Side-chain substitutions in a minibinder against a DUF2653 protein

Target, a DUF2653 domain-containing protein from Peribacillus deserti: MEILFNEQDLIDSLCVYTSLRENIPPEQVQADLGYDQEYGFSASSLAYGRTLRFDEQDMIDAVADYLQEYHQFRPDSLHVKFSYLEEDGIAAVIQVNNSY

Starting binder, 78 residues: SPNLDIPRGLKNIDLLEQMVEAAQRGDFEEAFRLSMQFFRENPDTFIRIRFRAEDGRAYVYVGKEKISLEEFIRLVRQ

Modelled complex:
Amino acid sequence: MEILFNEQDLIDSLCVYTSLRENIPPEQVQADLGYDQEYGFSASSLAYGRTLRFDEQDMIDAVADYLQEYHQFRPDSLHVKFSYLEEDGIAAVIQVNNSY
Amino acid sequence: SPNLDIPRGLKNIDLLEQMVEAAQRGDFEEAFRLSMQFFRENPDTFIRIRFRAEDGRAYVYVGKEKISLEEFIRLVRQ
Repeated sequence: MEILFNEQDLIDSLCVYTSLRENIPPEQVQADLGYDQEYGFSASSLAYGRTLRFDEQDMIDAVADYLQEYHQFRPDSLHVKFSYLEEDGIAAVIQVNNSY
Repeated sequence: SPNLDIPRGLKNIDLLEQMVEAAQRGDFEEAFRLSMQFFRENPDTFIRIRFRAEDGRAYVYVGKEKISLEEFIRLVRQ
């Protein structure tokens, strides 16, 4: 089973992730996604003049927290693959399976 | 469809309908449990099922081809 997060789903996950860590209302958080050909995927959030920077593992953790918080879903393992496409922006596919 | 290699003899196709209903209400834990049961009963089936977090719509990948889960259900019931 796979789950697709579009760019807005990823932004929303980071707003909630920042909100929980900084005790800030998620509506006051602005999140931005980044892709660099050399350094890969990253993100940042801004709230009340404070900037947090997120690496790919932080982005994975935000996706996992969002699935638990909003979809009642806490799988034993997640494999998250980020992508960048000009027409779609940054997205993620979450692979969840017990297939061997 | 002439270019789709639709699996034959799938067991318990009603599980696929239940996955659609679970995902439509945002219940991805139930959708996952149903998917595990479906693939356990159909171990030689090499399809991928992908759900959109945005709206719970599901798609099936049969090789390189992508179709809706609802269309897949219709085709495998023929």

The site has two adjoining parts. The binder's first strand pairs with the target's N-terminal strand through backbone hydrogen bonds to Glu2 and Leu4. Its second helix lies against a largely nonpolar patch formed by the target's Met1, Ile3, His71, Phe73 and Val96.

No binder here has been made or assayed, so all structures and outcomes are computed predictions. Each variant is compared with the parent sequence, the best design up to that point. Substituted residues belong to the binder, and their partners to the target.

1. Glutamate 29 to aspartate, in the second helix, is computed to be strongly unfavorable. Glu29 packs against Phe73, whereas Asp29 only grazes Glu86 in a shifted pose. The charge is unchanged, so the shorter reach or aspartate's weaker helix preference may be responsible.

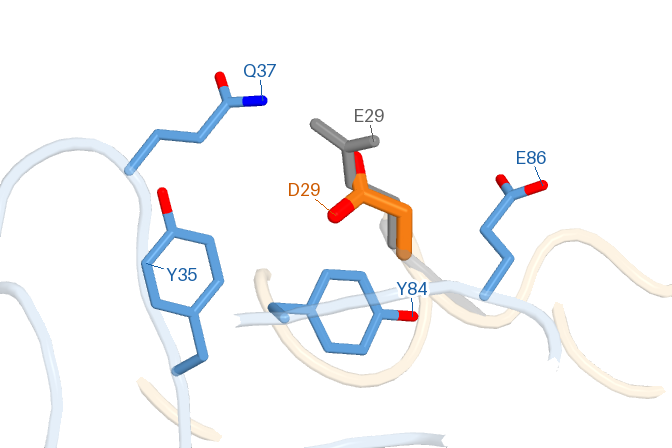
Glutamate 29 to aspartate near target Tyr35, Gln37, Tyr84 and Glu86, with the old binder laid onto the new pose (old side chain gray, new orange, target blue). Each close-up shows one of several predicted models, with close polar atoms joined by dashes; only those that persist from model to model count as bonds in the text.

2. Glutamate 29 to aspartate, phenylalanine 32 to glutamine and alanine 53 to valine together score far below the parent sequence. No reliable pose emerges. Helical Phe32 covers Met1, Phe73, Val96 and Asn97, which polar glutamine probably does less well, but Asp29 is already costly alone.

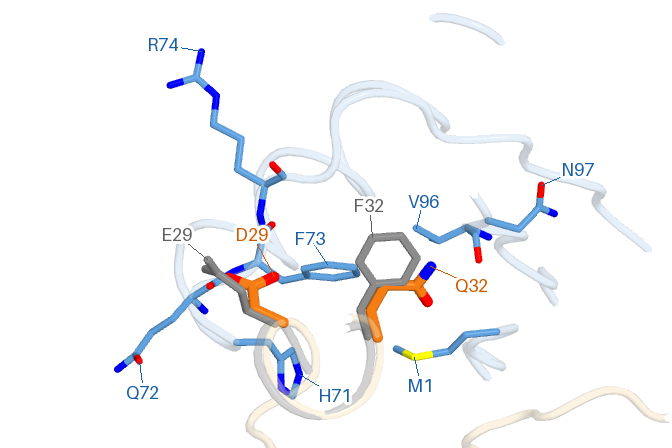
Gln32 and Asp29 on the earlier pose, near target Met1, Phe73 and Val96.

3. Phenylalanine 32 to tyrosine, methionine 36 to histidine and glutamate 54 to leucine are predicted to impair binding severely. The binder's placement becomes uncertain. Met36 in the helix packs on Asn98, and Glu54 in a loop hydrogen-bonds to Asn6, which a leucine side chain cannot do. The individual effects are not separated.

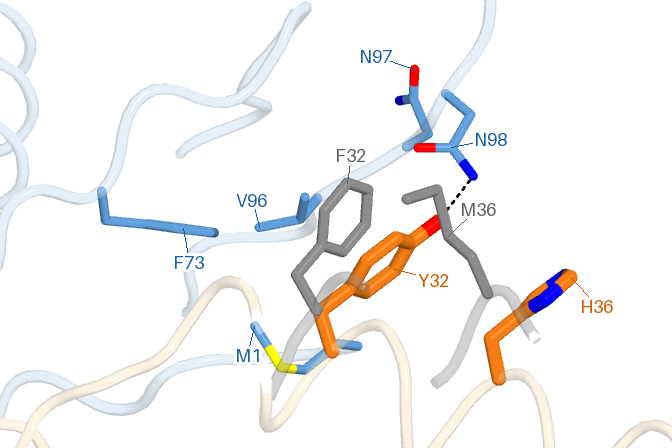
Tyr32 and His36 near target Phe73, Val96 and Asn98.

4. Glutamate 29 to leucine, arginine 50 to asparagine and arginine 52 to glutamine are jointly computed to be very unfavorable. The complex has no dependable model. On the parent's strand, Arg52 only brushes Leu4, but Arg50 forms a salt bridge with Glu2 and lies across Leu4 and Val93. Asparagine may be too short to cover that surface.

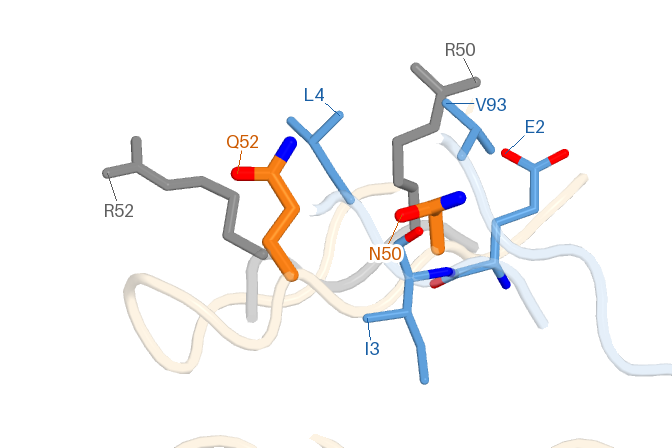
Asn50 and Gln52 on the earlier pose, near target Glu2, Leu4 and Val93.

5. With glutamate 29 to glutamine, arginine 50 to asparagine and alanine 53 to asparagine, the variant scores far below its parent. Its docking is unresolved. Ala53, just past the strand, bonds to the Leu4 backbone and packs on Phe5, so this set disturbs the helix face and both the middle and end of the strand pairing.

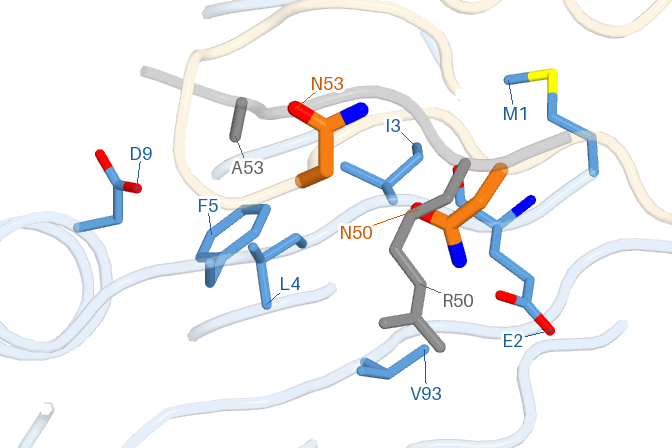
Asn50 and Asn53 on the earlier pose, near target Glu2, Leu4 and Phe5.

6. Arginine 50 to histidine alone is predicted to impair binding greatly. No convincing pose remains. A short, mostly neutral ring probably cannot follow the flexible arginine chain along Glu2 and Leu4.

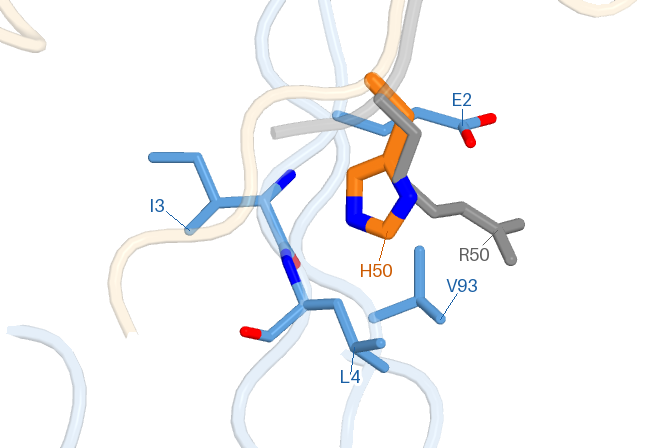
His50 on the earlier pose, near target Glu2, Leu4 and Val93.

7. Phenylalanine 51 to tyrosine scores far below the parent sequence. Phe51 packs on Met1 while its backbone pairs with Glu2 and Leu4; with tyrosine, the arrangement is uncertain. The added hydroxyl may be crowded or buried without a partner.

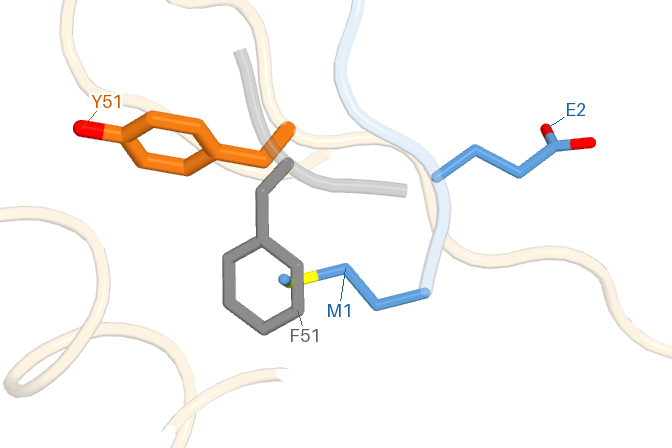
Tyr51 near target Met1 and Glu2.

8. Combining phenylalanine 28 to histidine, glutamate 29 to lysine and glutamate 54 to isoleucine is computed to be highly unfavorable. The binder finds no clear position. Phe28, early in the second helix, sits against Ile3, His71 and Phe73, where a more polar ring plausibly fits less well. The charge reversal at 29 and loss of Glu54's bond to Asn6 could also contribute.

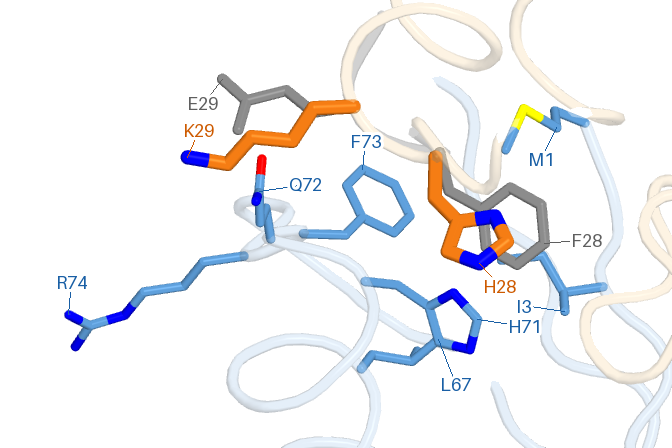
His28 and Lys29 on the earlier pose, near target Ile3, His71 and Phe73.

9. Alanine 53 to valine, now by itself, is predicted to impair binding sharply. The pose can no longer be trusted. Alanine's methyl group meets Phe5 right beside a backbone bond to Leu4, suggesting little room for a branched side chain.

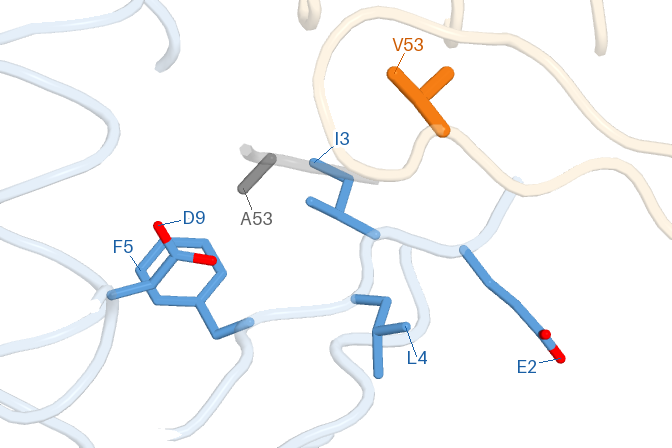
Val53 on the earlier pose, near target Leu4, Phe5 and Asp9.

10. Isoleucine 49 to phenylalanine, in the first strand, scores far below the parent. No reliable complex is modelled. Ile49 meets Glu2 only through its backbone, so the contacts do not explain this; the ring might disrupt the binder's own packing.

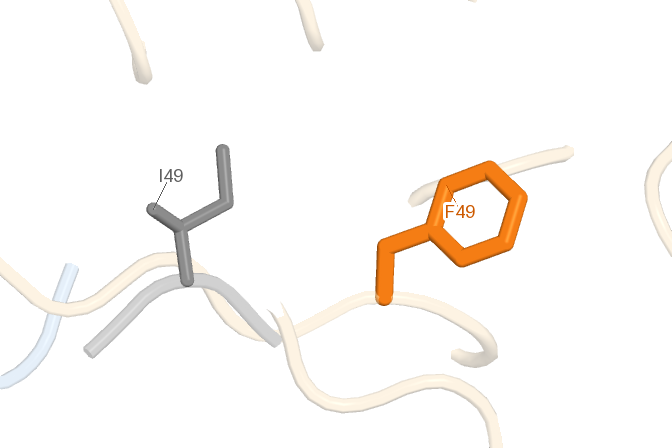
Phe49 on the earlier pose, with no target residue close enough to draw.

11. Phenylalanine 32 to tyrosine on its own is predicted to improve binding. The ring still packs on Met1, Phe73 and Val96, and the residue now hydrogen-bonds to Asn98 and the Asn97 backbone. The hydroxyl appears well suited to this polar rim of a nonpolar patch, which points to His36, Leu54 or the combination as the problem in variant 3. This variant becomes the parent sequence.

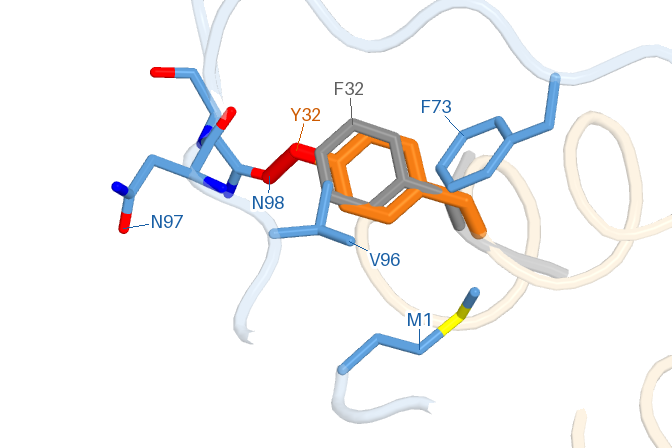
Tyr32 near target Met1, Phe73, Val96, Asn97 and Asn98.

12. Phenylalanine 28 to serine is computed to be strongly unfavorable. The binder loses its defined placement. In the parent, Phe28 packs on Ile3, His71 and Phe73 and makes a backbone bond with His71. Small, polar serine would presumably leave that surface uncovered.

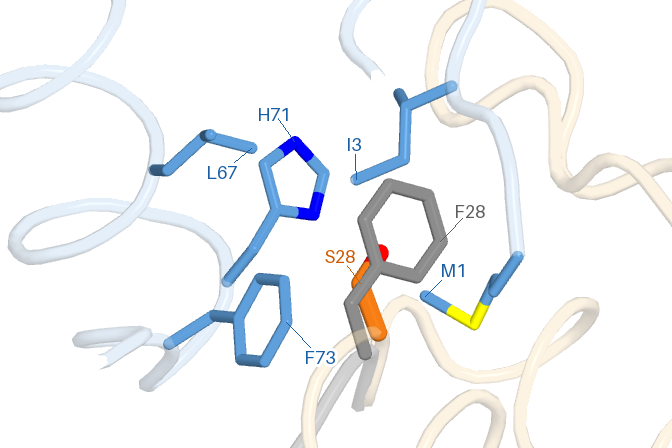
Ser28 on the earlier pose, near target Ile3, His71 and Phe73.

13. Methionine 36 to isoleucine, isoleucine 49 to threonine and alanine 53 to leucine together score far below the parent sequence. The pose is indeterminate. Met36 now hardly reaches Asn98, and Ile49 contributes only backbone pairing. Leu53 crowding Phe5 would agree with the valine result, though it is not isolated here.

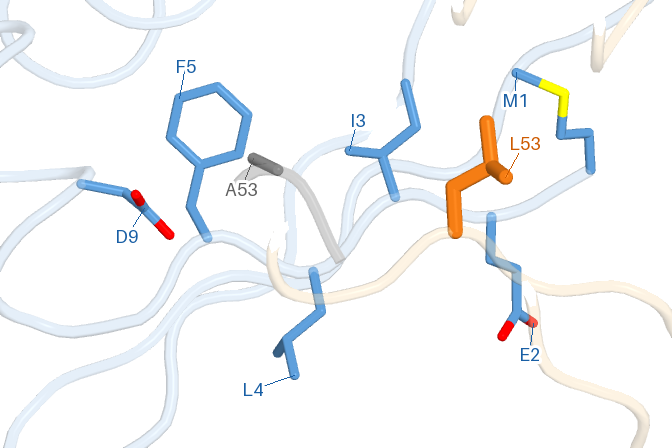
Leu53 on the earlier pose, near target Leu4, Phe5 and Asp9.

14. Serine 35 to valine, in the second helix, is predicted to impair binding substantially. Serine just grazes Met1 and valine packs on it, so the added contact does not account for the outcome. A side chain branched so near the backbone may strain the helix or crowd its neighbors.

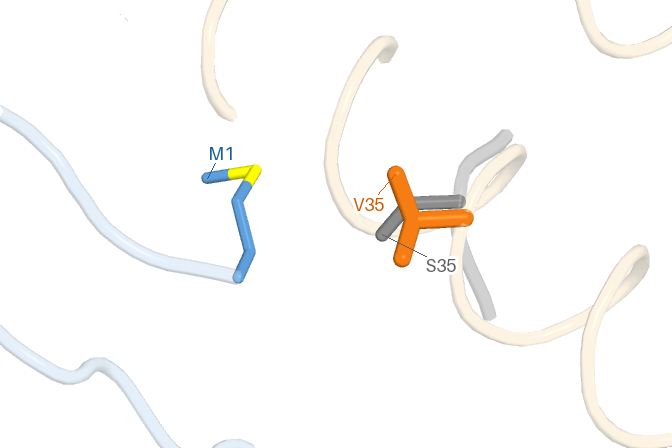
Val35 beside target Met1.

15. Arginine 52 to tyrosine scores far below the parent. No credible pose is found. Arg52 makes only slight contact with Leu4, leaving the cause unclear, although its charge or flexibility may matter to the binder's strand.

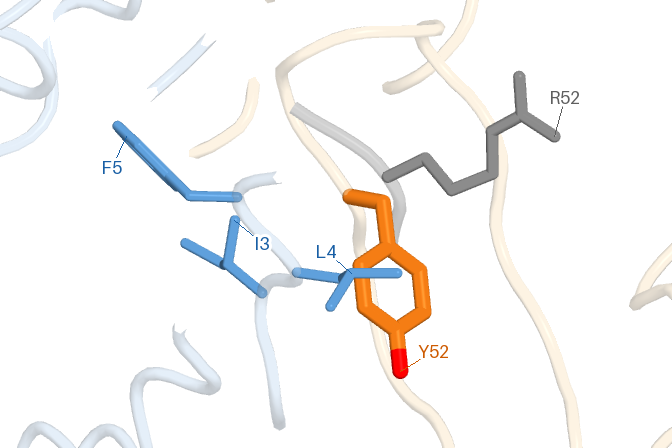
Tyr52 on the earlier pose, near target Ile3, Leu4 and Phe5.

16. Glycine 26 to glutamate, glutamate 29 to aspartate and phenylalanine 51 to asparagine are computed to be very unfavorable as a set. The docking is again uncertain. Gly26 bonds to His71 through its backbone, in a loop that may need glycine's flexibility, and Asn51 puts a polar group where Phe51 meets Met1. Asp29, costly before, prevents blaming either.

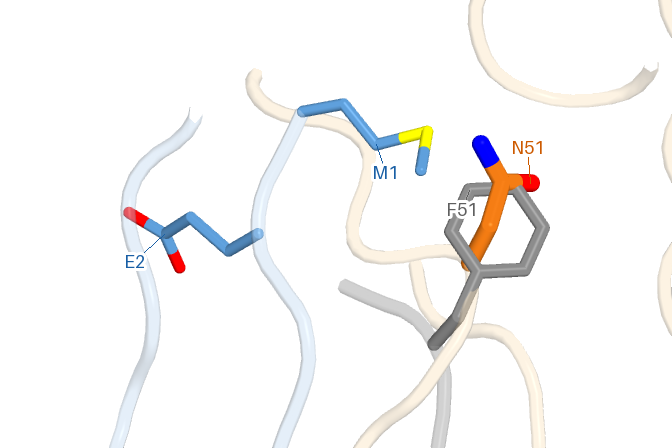
Asn51 on the earlier pose, near target Met1 and Glu2.

17. Aspartate 27 to glutamate, arginine 50 to glutamine and phenylalanine 51 to leucine together are predicted to improve binding. Loop residue 27 still only skims His71 and Gln72. Gln50 trades the Glu2 salt bridge for a hydrogen bond and loses Val93, but keeps packing on Glu2 and Leu4. Leu51 retains the Met1 contact and backbone pairing. Elsewhere, the binder's Met19 and Ala31 now pack on Met1, and Glu29 hydrogen-bonds to Tyr100. The smaller leucine may let Met1 settle deeper, but no single substitution can be credited. All three enter the parent sequence.

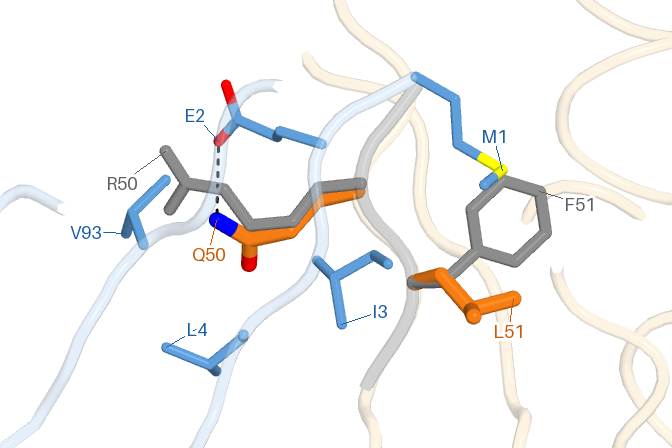
Leu51 and Gln50 near target Met1, Glu2, Leu4 and Val93.

18. Tyrosine 32 to leucine, arginine 40 to tyrosine and alanine 53 to isoleucine score far below the new parent. No dependable pose results. Tyr32 now packs on Met1, Phe73, Val96, Asn98 and Tyr100 and bonds to the Val96 and Asn98 backbones, while helical Arg40 scarcely contacts Tyr100. Losing the ring and hydroxyl, or branching at 53, could each explain the drop.

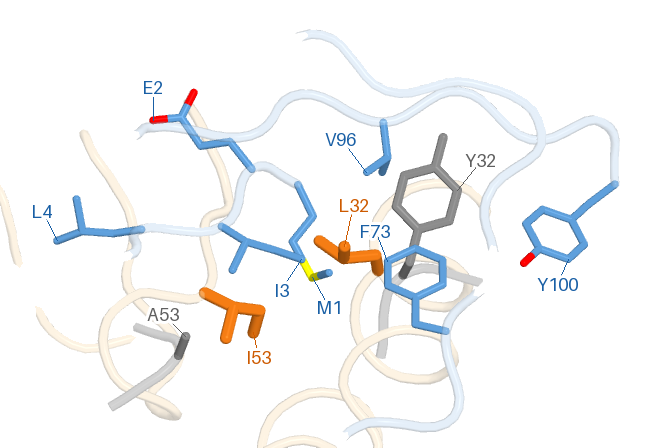
Leu32 and Ile53 on the earlier pose, near target Met1, Leu4, Phe73 and Val96.

19. Glutamate 27 to glutamine, tyrosine 32 to glutamine and alanine 53 to tyrosine are predicted to impair binding severely. The binder's position is unresolved. Glu27 is peripheral, so the likelier causes are the missing aromatic surface at 32 and the bulk added beside Phe5.

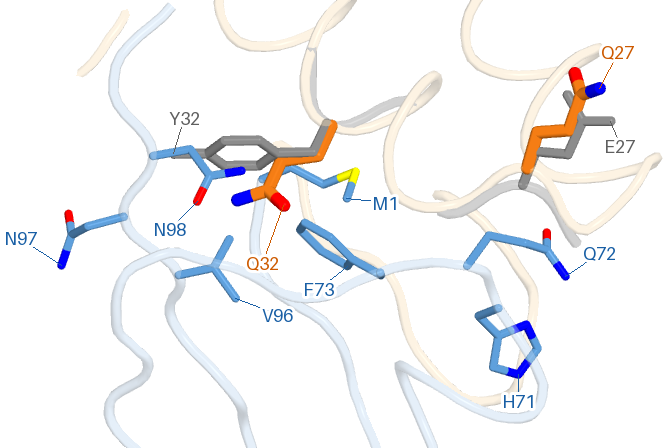
Gln32 and Gln27 on the earlier pose, near target Met1, His71, Phe73 and Val96.

The best design is variant 17, carrying Glu27, Tyr32, Gln50 and Leu51. It scores above the start, and its interface is modelled with confidence.

Final sequence: SPNLDIPRGLKNIDLLEQMVEAAQRGEFEEAYRLSMQFFRENPDTFIRIQLRAEDGRAYVYVGKEKISLEEFIRLVRQ

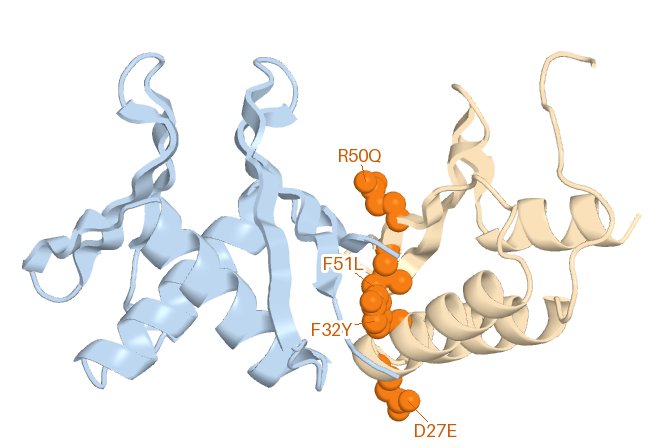
The final complex, with the target pale blue, the binder pale orange and side chains that differ from the start as orange spheres.

For this target, the predictions favor a binder strand whose backbone, at positions 49, 51 and 53, pairs with target Glu2 and Leu4. Position 50 suits a long, flexible polar side chain facing Glu2; with the accompanying substitutions, it need not be charged. Position 51 suits a nonpolar residue against target Met1, and 53 suits alanine beside Phe5.

On the helix, they favor phenylalanine at 28 against target Ile3, His71 and Phe73, glutamate at 29 reaching Phe73 and Tyr100, and tyrosine at 32 to cover the nonpolar patch and bond to its rim. Binder Gly26, Arg48 and Glu54 supply polar links to His71, Glu2 and Asn6, though none is varied alone.

The predictions argue against serine at 28, aspartate at 29, histidine at 50, tyrosine at 51 and larger residues at 53. They also disfavor valine at 35 and the aromatic substitutions at 49 and 52, a reminder that a side chain with little target contact is not necessarily free to change.